Student: The target is a DUF3263 domain-containing protein from Streptomycetaceae, with this sequence: MSDERPRSGSDENPLSGAAASAAGAGGEPGGAEPGSGSGRELSERDRAVLDIAGRTWTGPGPRERAIRERLDLSPTAYFQLLNALIDDPRALRHAPVTVNRLRAERDRQRAAR

The starting minibinder is: MTEEQKQRVLDFLAQFIYSPNKEELESYTITINGKTFSYKDLSELISEFNDAFLSGSPSELEEVADKLFEKIEKLEEEQ

Predicted starting complex, target first:
Amino acid sequence: MSDERPRSGSDENPLSGAAASAAGAGGEPGGAEPGSGSGRELSERDRAVLDIAGRTWTGPGPRERAIRERLDLSPTAYFQLLNALIDDPRALRHAPVTVNRLRAERDRQRAAR
Amino acid sequence: MTEEQKQRVLDFLAQFIYSPNKEELESYTITINGKTFSYKDLSELISEFNDAFLSGSPSELEEVADKLFEKIEKLEEEQ
């Protein structure tokens, strides 16, 4: 099936105007709490990223397998995601102990220069 | 080094960014072309790698990784 975008002004149903046009243009001007599309809860993947980071592993091997099997990520990609995620306030609310520990570890590495 | 070997090195090093336990690092090695390299062999480059990784800059990370790969290849040729 071709993946083409027809651009015709066919307007059969002006009344149905149920243009599910995404109003979620990002940006949260109002602070409306449940937010449509952004600022909601973390995705299931992001929660799993934090769950893996908060666990005690017997070594990096078992952790790497969990990352690959549960998330379908390489270790490099996983830790890049984790690095960005721990600065997200939603991550701090979801896993405060894990996020605070990881931030402290990052700060120690930077201070050791 | 092959591209697969390079990726294995990157994946190996990435696992220590948030867990720099010195005892764990001393026990960890990577083997490439039959030669084994320890944390001590690569320690200065590991520090640069961590800094580049945490910066989020793909170009900085690539530059440090290239230096790391060159050091590994040189160590393979030397005794």
């Amino acid at each position: 099936m071709s993946d083409e975008r027809p651009r015709s002004g066919s307007d059969e149903n002006p009344l149905s105007g149920a243009a599910a046009s995404a109003a979620g243009a990002g940006g949260e001007p109002g602070g409306a709490e449940p937010g449509s599309g952004s600022g909601r809860e973390l995705s299931e993947r992001d929660r799993a990223v934090l769950d893996i980071a908060g666990r005690t592993w017997t070594g990096p091997g078992p952790r790497e397998r969990a990352i690959r099997e549960r998330l379908d990520l390489s270790p490099t990609a996983y830790f890049q995601l984790l690095n960005a995620l721990i600065d997200d306030p939603r991550a701090l609310r979801h896993a405060p102990v894990t996020v605070n520990r990881l931030r402290a570890e990052r700060d120690r590495q930077r201070a050791a220069r | 080094m092959t591209e697969e070997q390079k990726q294995r090195v990157l994946d190996f090093l990435a696992q220590f960014i948030y867990s720099p336990n010195k005892e764990e690092l001393e026990s960890y090695t990577i083997t490439i072309n039959g030669k084994t390299f320890s944390y001590k062999d690569l320690s200065e480059l590991i520090s640069e790698f961590n800094d580049a990784f945490l910066s989020g800059s793909p170009s900085e990370l690539e530059e440090v990784a290239d230096k790391l790969f060159e050091k590994i290849e040189k160590l393979e040729e030397e005794q």

Tutor: All the structures and effects here are computed, by comparing predicted interfaces, and none is measured.

Student: What happens in the first step, when the binder takes Y18W and S19E?

Tutor: The pair is predicted to improve binding greatly. The binder's loop residue Y18 lies against target F79, L82, N83, I86, L102 and R106, a largely hydrophobic patch. W18 keeps much of it, trades I86 and R106 for E105, and hydrogen bonds to the L102 backbone instead of N83. S19 only grazes the target and E19 makes no lasting contact, so the new ring is the likelier cause, though it is not isolated. Both mutations enter the running best.

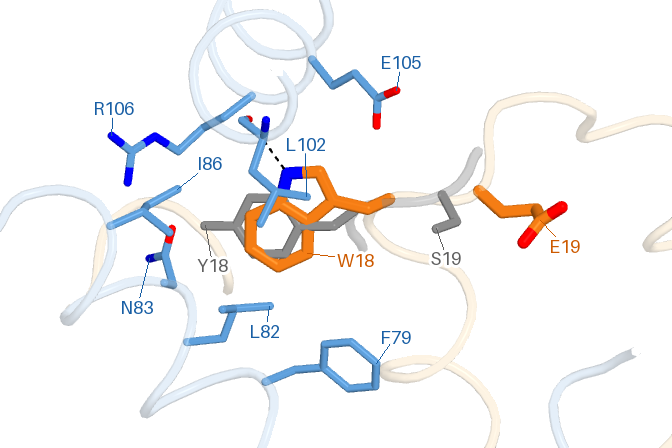
Binder mutations Y18W and S19E beside target F79, L82, N83 and L102, with old side chains gray, new ones orange and target residues blue. These views use one predicted model apiece and draw its polar contacts as dashes; a bond that most other predictions lack is treated as absent in the text.

Student: What about L10V with F53W?

Tutor: They come out far behind in the prediction. In the running best, the backbone of L10, in binder helix 1, hydrogen bonds to target T76, while F53, in helix 3, rests against target F79 and Q80. The variant cannot be placed reliably. Tryptophan may be too bulky there, but valine, a poorer helix former, could also contribute.

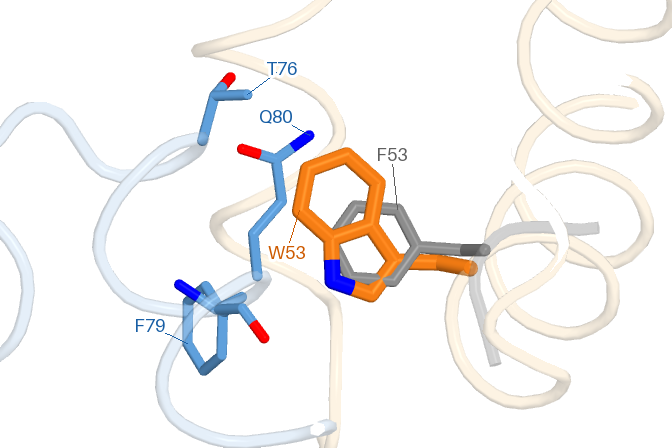
F53W beside target T76, F79 and Q80.

Student: And L10P together with W18Y?

Tutor: The calculation strongly disfavors them. Y18 recovers its hydrogen bond to target N83 but loses the one to the L102 backbone. P10 keeps the backbone bond to target T76, yet binder Q15 parts from target E64, P75 and F79. Proline may distort helix 1, so this is not a clean comparison of the two rings.

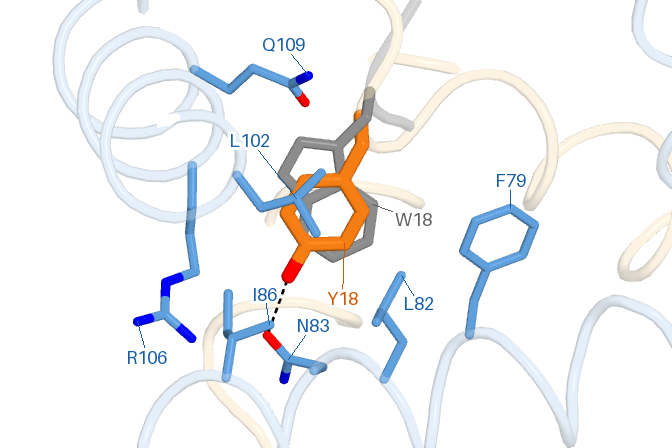
W18Y beside target F79, L82, N83, I86 and L102.

Student: How do D11G, A14M, F53Y and G56S fare together?

Tutor: They are predicted to be very harmful, and no dependable complex emerges. Binder D11 normally forms a salt bridge with target R68, touches P75 and hydrogen bonds to T76, an anchor that glycine has no side chain to maintain. A14 and G56 only skim the target, while F53 meets its F79 and Q80. Losing the aspartate is a plausible cause, but the blame cannot be divided.

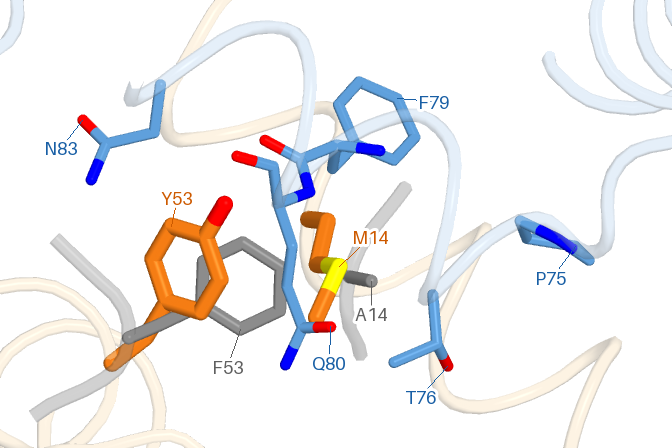
F53Y and A14M near target P75, T76, F79 and Q80.

Student: What do Q7E and F16Y do in helix 1?

Tutor: They are predicted to impair binding severely. Q7 brushes target S74 and T76, and F16 leans on target P60, but neither replacement holds a contact. The binder shifts, and its Q15 loses target P60 and R63. The added hydroxyl may suit a nonpolar contact with proline poorly, though the new charge could matter too.

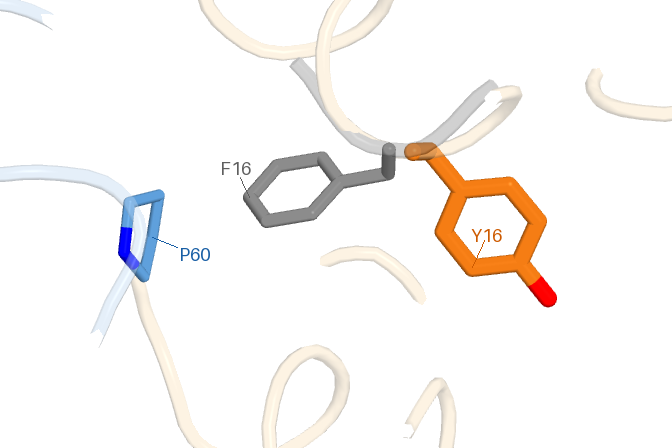
F16Y near target P60.

Student: Then D51Q and L54F, in helix 3?

Tutor: This step falls far behind. L54 lies against target R106, with its backbone hydrogen bonded to N83. F54 keeps R106 and reaches Q109, but its backbone bond moves to R110, while Q51 touches target R113. The binder repositions, and its N50 loses a hydrogen bond to target Q109. The larger ring may displace the helix, and removing an acid near arginines may add to the cost.

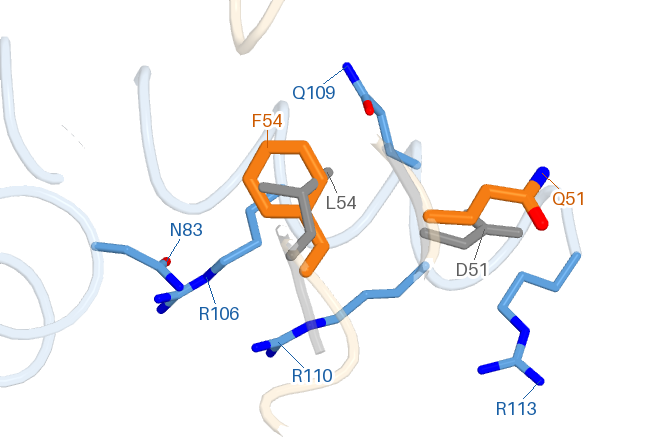
L54F and D51Q near target N83, R106, R110 and R113, with the old binder overlaid on the new pose.

Student: What comes of P20A with L54D?

Tutor: The calculation disfavors them. D54 forms salt bridges with target R110 and R113 but surrenders leucine's contacts with N83 and R106. Binder W18 also loses target F79, and I17 its backbone bond to Q109. Loop position 20 is peripheral with either residue. The new charge pairs apparently do not repay those losses.

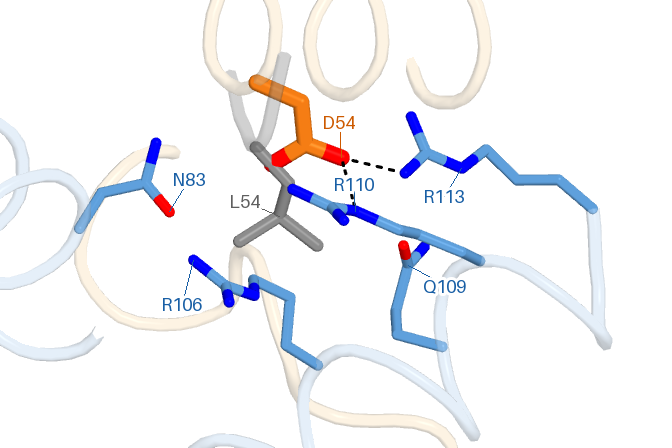
L54D among target N83, R106, R110 and R113.

Student: How about W18V and L61F?

Tutor: Binding is predicted to suffer badly, and the binder finds no convincing placement. Valine is probably too short to cover the target surface from F79 to L102 as W18 does. L61, in helix 4, hardly reaches target Q80, but a ring there could disturb the binder's own fold.

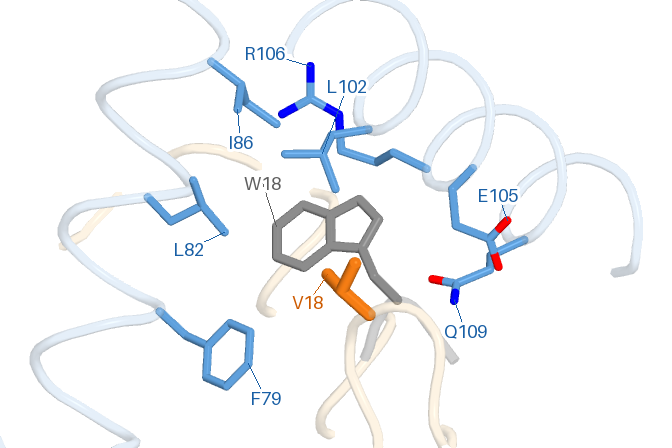
W18V beside target F79, L82, I86 and L102.

Student: And D51W with L54H?

Tutor: They come out far behind. W51 lies along target R110 and R113, where D51 only grazed Q109 and R110. H54 behaves like F54, meeting target R106 and Q109 and moving its backbone bond from N83 to R110. As the binder shifts, its D11 loses the salt bridge to target R68, and Q15 loses P75 and F79. Extra bulk on helix 3 seems to cost contacts on helix 1.

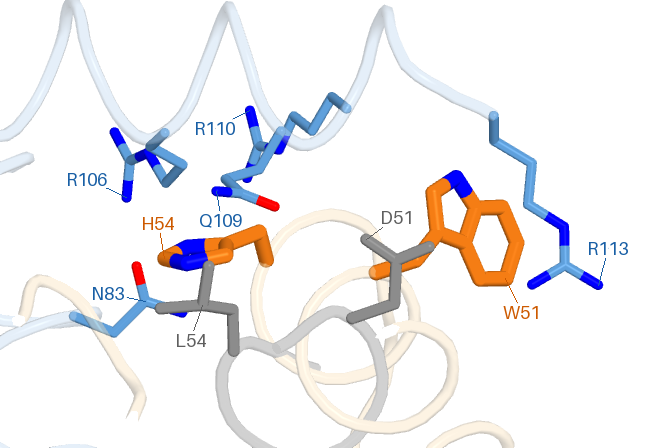
L54H and D51W near target R106, Q109, R110 and R113.

Student: What is the result of Q7I and F53Y?

Tutor: The pair is predicted to be very harmful, leaving no trustworthy pose. Q7 has only slight contact with target S74 and T76, which directs suspicion toward the ring against target F79 and Q80. There may be little tolerance for a hydroxyl there, although Q7I is not cleared.

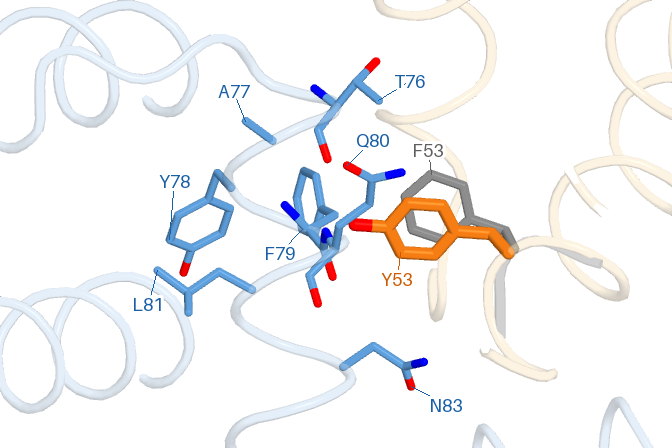
F53Y near target T76, F79 and Q80, with the variant overlaid on the earlier pose.

Student: What about L10Q and D11E?

Tutor: These are strongly disfavored. E11 still touches target P75 but loses the R68 salt bridge and the T76 hydrogen bonds, and sits near the like charge of target E64. Q10 loses its backbone bond to T76 too, and the binder moves. The anchor appears to need aspartate's short reach as well as its charge.

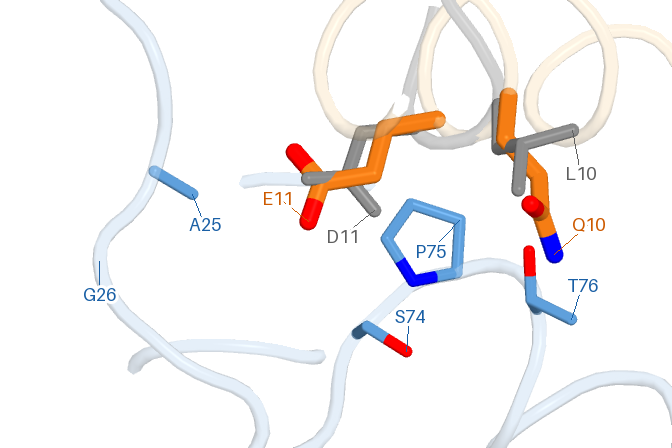
D11E and L10Q near target S74, P75 and T76, with the old binder overlaid on the new pose.

Student: Suppose the binder takes F16L, I17S, W18M and L54V.

Tutor: That is predicted to impair binding heavily, with no reliable arrangement to inspect. The original residues all touch the target: F16 at P60, the I17 backbone at Q109, W18 across the hydrophobic patch, and L54 at N83 and R106. Shrinking them together probably removes too much nonpolar surface.

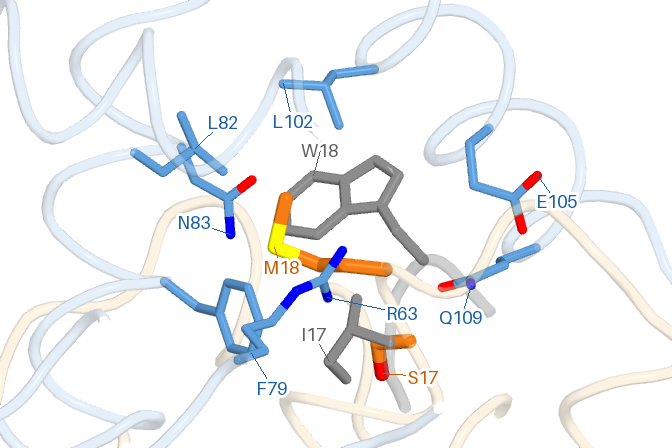
W18M and I17S near target F79, L82, L102 and Q109.

Student: And L10H, K22R, D51E and F53K?

Tutor: The set lands far behind in the prediction, and its placement is uncertain. K22, in helix 2, and D51 are marginal contacts near target Q109, and L10 meets target T76 through its backbone. The starkest change puts a charged lysine where a ring met target F79 and Q80, a likely but unproven culprit.

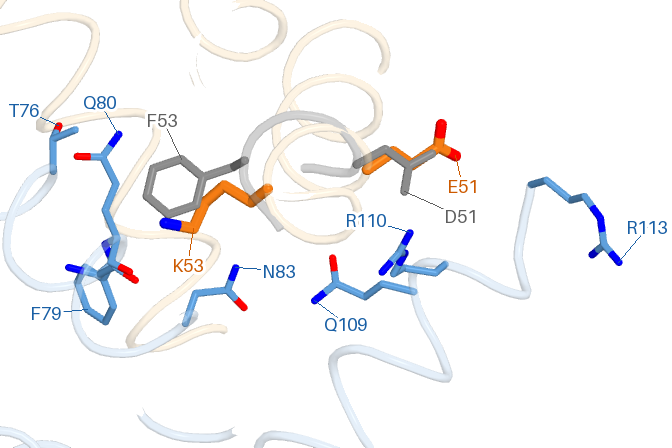
F53K and D51E near target F79, Q80, Q109 and R110, with the variant overlaid on the earlier pose.

Student: How do Q15V and L54N compare with the running best?

Tutor: The calculation disfavors them by a wide margin. Q15, in helix 1, reaches target P60, P75 and F79 and hydrogen bonds to E64. V15 retains only P60 and the backbone bond to R63. N54 leaves target N83 and R106 for R110, and in the altered pose binder W18 loses target F79. Valine seems too short for its site, and asparagine too polar for leucine's role.

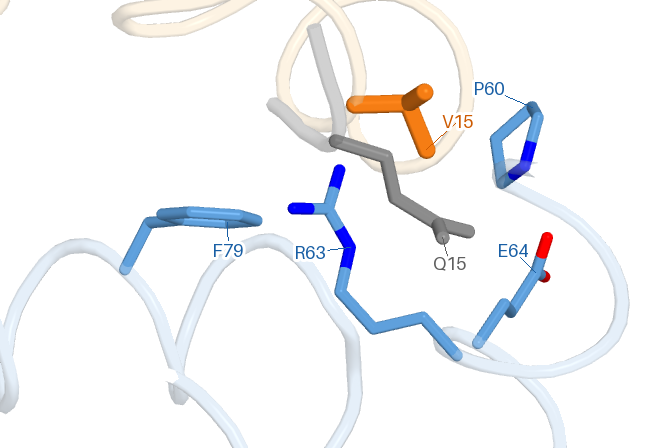
Q15V near target P60, R63, E64 and F79, with the old binder overlaid on the new pose.

Student: What happens with E3K, Q15M, S55D and E62Q?

Tutor: They are predicted to improve binding. Long, flexible M15 gives up glutamine's hydrogen bond to target E64 but nestles among P60, R63, E64, I67, P75 and F79. In helix 3, S55 only brushed target N83, whereas D55 forms salt bridges with R110 and R113. K3 and Q62 pick up contacts near the target's N-terminus, at E12 and at N13 and L15 respectively. The pose shifts, and some contacts go, including binder F16 with target P60. Fuller packing and matched charges could both explain the gain, and all four mutations join the running best.

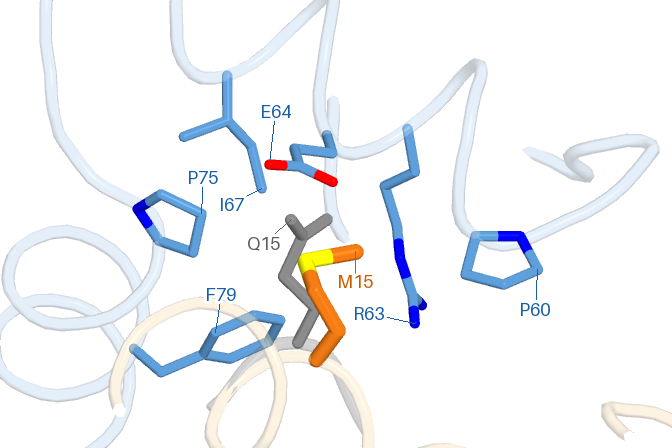
Q15M among target P60, R63, E64, I67, P75 and F79, with the old binder overlaid on the new pose.

Student: What about L10Y and E70H?

Tutor: They are predicted to be harmless, with no clear gain. Binder L10 now touches target L15, whereas Y10 just skims target T76 in a shifted pose. Binder position 70 stays clear of the target either way. The L15 contact looks dispensable, and the running best is unchanged.

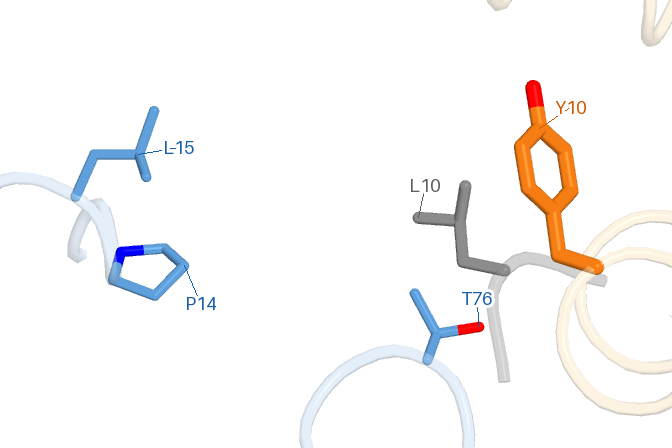
L10Y near target P14, L15 and T76.

Student: And W18F with S27K?

Tutor: This pair comes out ahead. W18, which has lost target F79 in the running best, gives way to a smaller ring that regains it, keeps L82, N83, I86 and L102, and releases E105 and R106. The binder resettles, restoring D11's backbone bond to target T76 and F16's contact with target P60. Binder loop position 27 has no stable contact before or after, so a better fit of the nonpolar ring is the likelier explanation. Both mutations are carried forward.

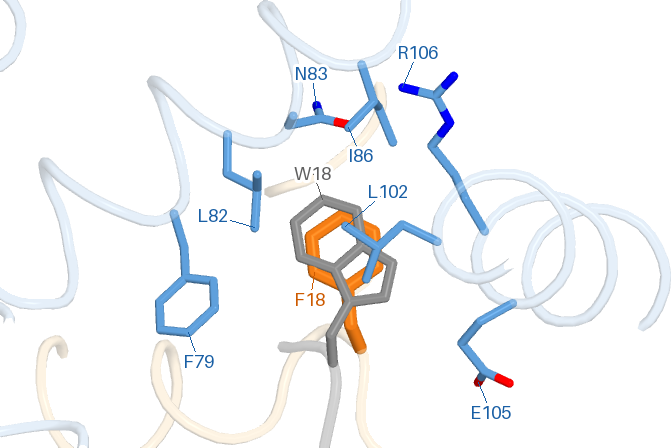
W18F against target F79, L82, N83, I86 and L102.

Student: What do D51S and F53Y do?

Tutor: They are predicted to be very harmful. D51 now has a salt bridge with target R113, which S51 reduces to a hydrogen bond. Y53 keeps target F79 and Q80 and even adds hydrogen bonds to the target backbone there and at T76. The lost charge pair may matter, but the contacts do not explain so large a drop.

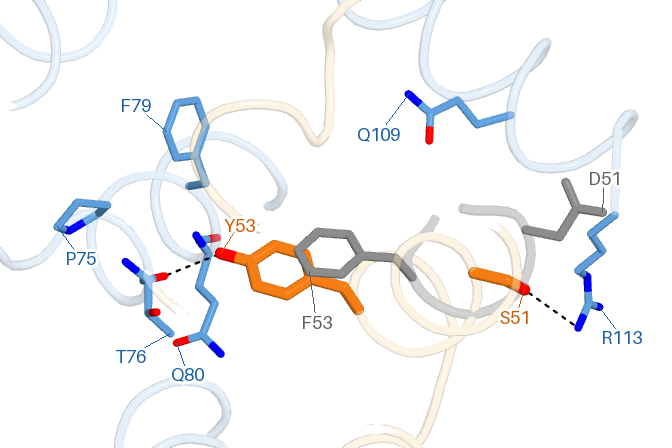
F53Y and D51S near target T76, F79, Q80 and R113.

Student: Which design is best overall?

Tutor: The one from the W18F and S27K step, which is far ahead of the start and has a confidently predicted interface. It carries E3K, Q15M, Y18F, S19E, S27K, S55D and E62Q: MTKEQKQRVLDFLAMFIFEPNKEELEKYTITINGKTFSYKDLSELISEFNDAFLDGSPSELQEVADKLFEKIEKLEEEQ

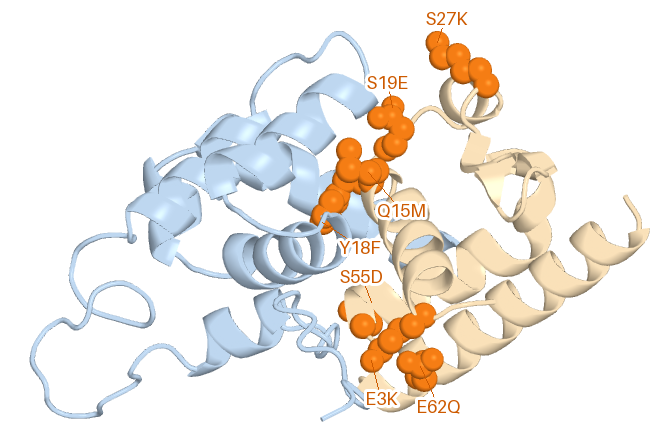
The final complex, with the target pale blue, the binder pale orange and side chains that differ from the start as orange spheres.

Student: So what does this target want from a binder?

Tutor: The predictions favor an aromatic ring at binder position 18, with phenylalanine covering target F79, L82, I86 and L102, and a long methionine at 15, between target P60 and P75. They favor keeping F16 against target P60, F53 against F79 and Q80, and L54 against R106. Around these, they favor aspartates: at 11 for target R68 and T76, and at 51 and 55 for target R113 and R110.

They disfavor designs that shorten 15, remove the ring at 18, lengthen or remove the acid at 11, or replace F53 or L54, even when new salt bridges or hydrogen bonds appear. Since every step combines mutations, each preference for a single residue remains an inference.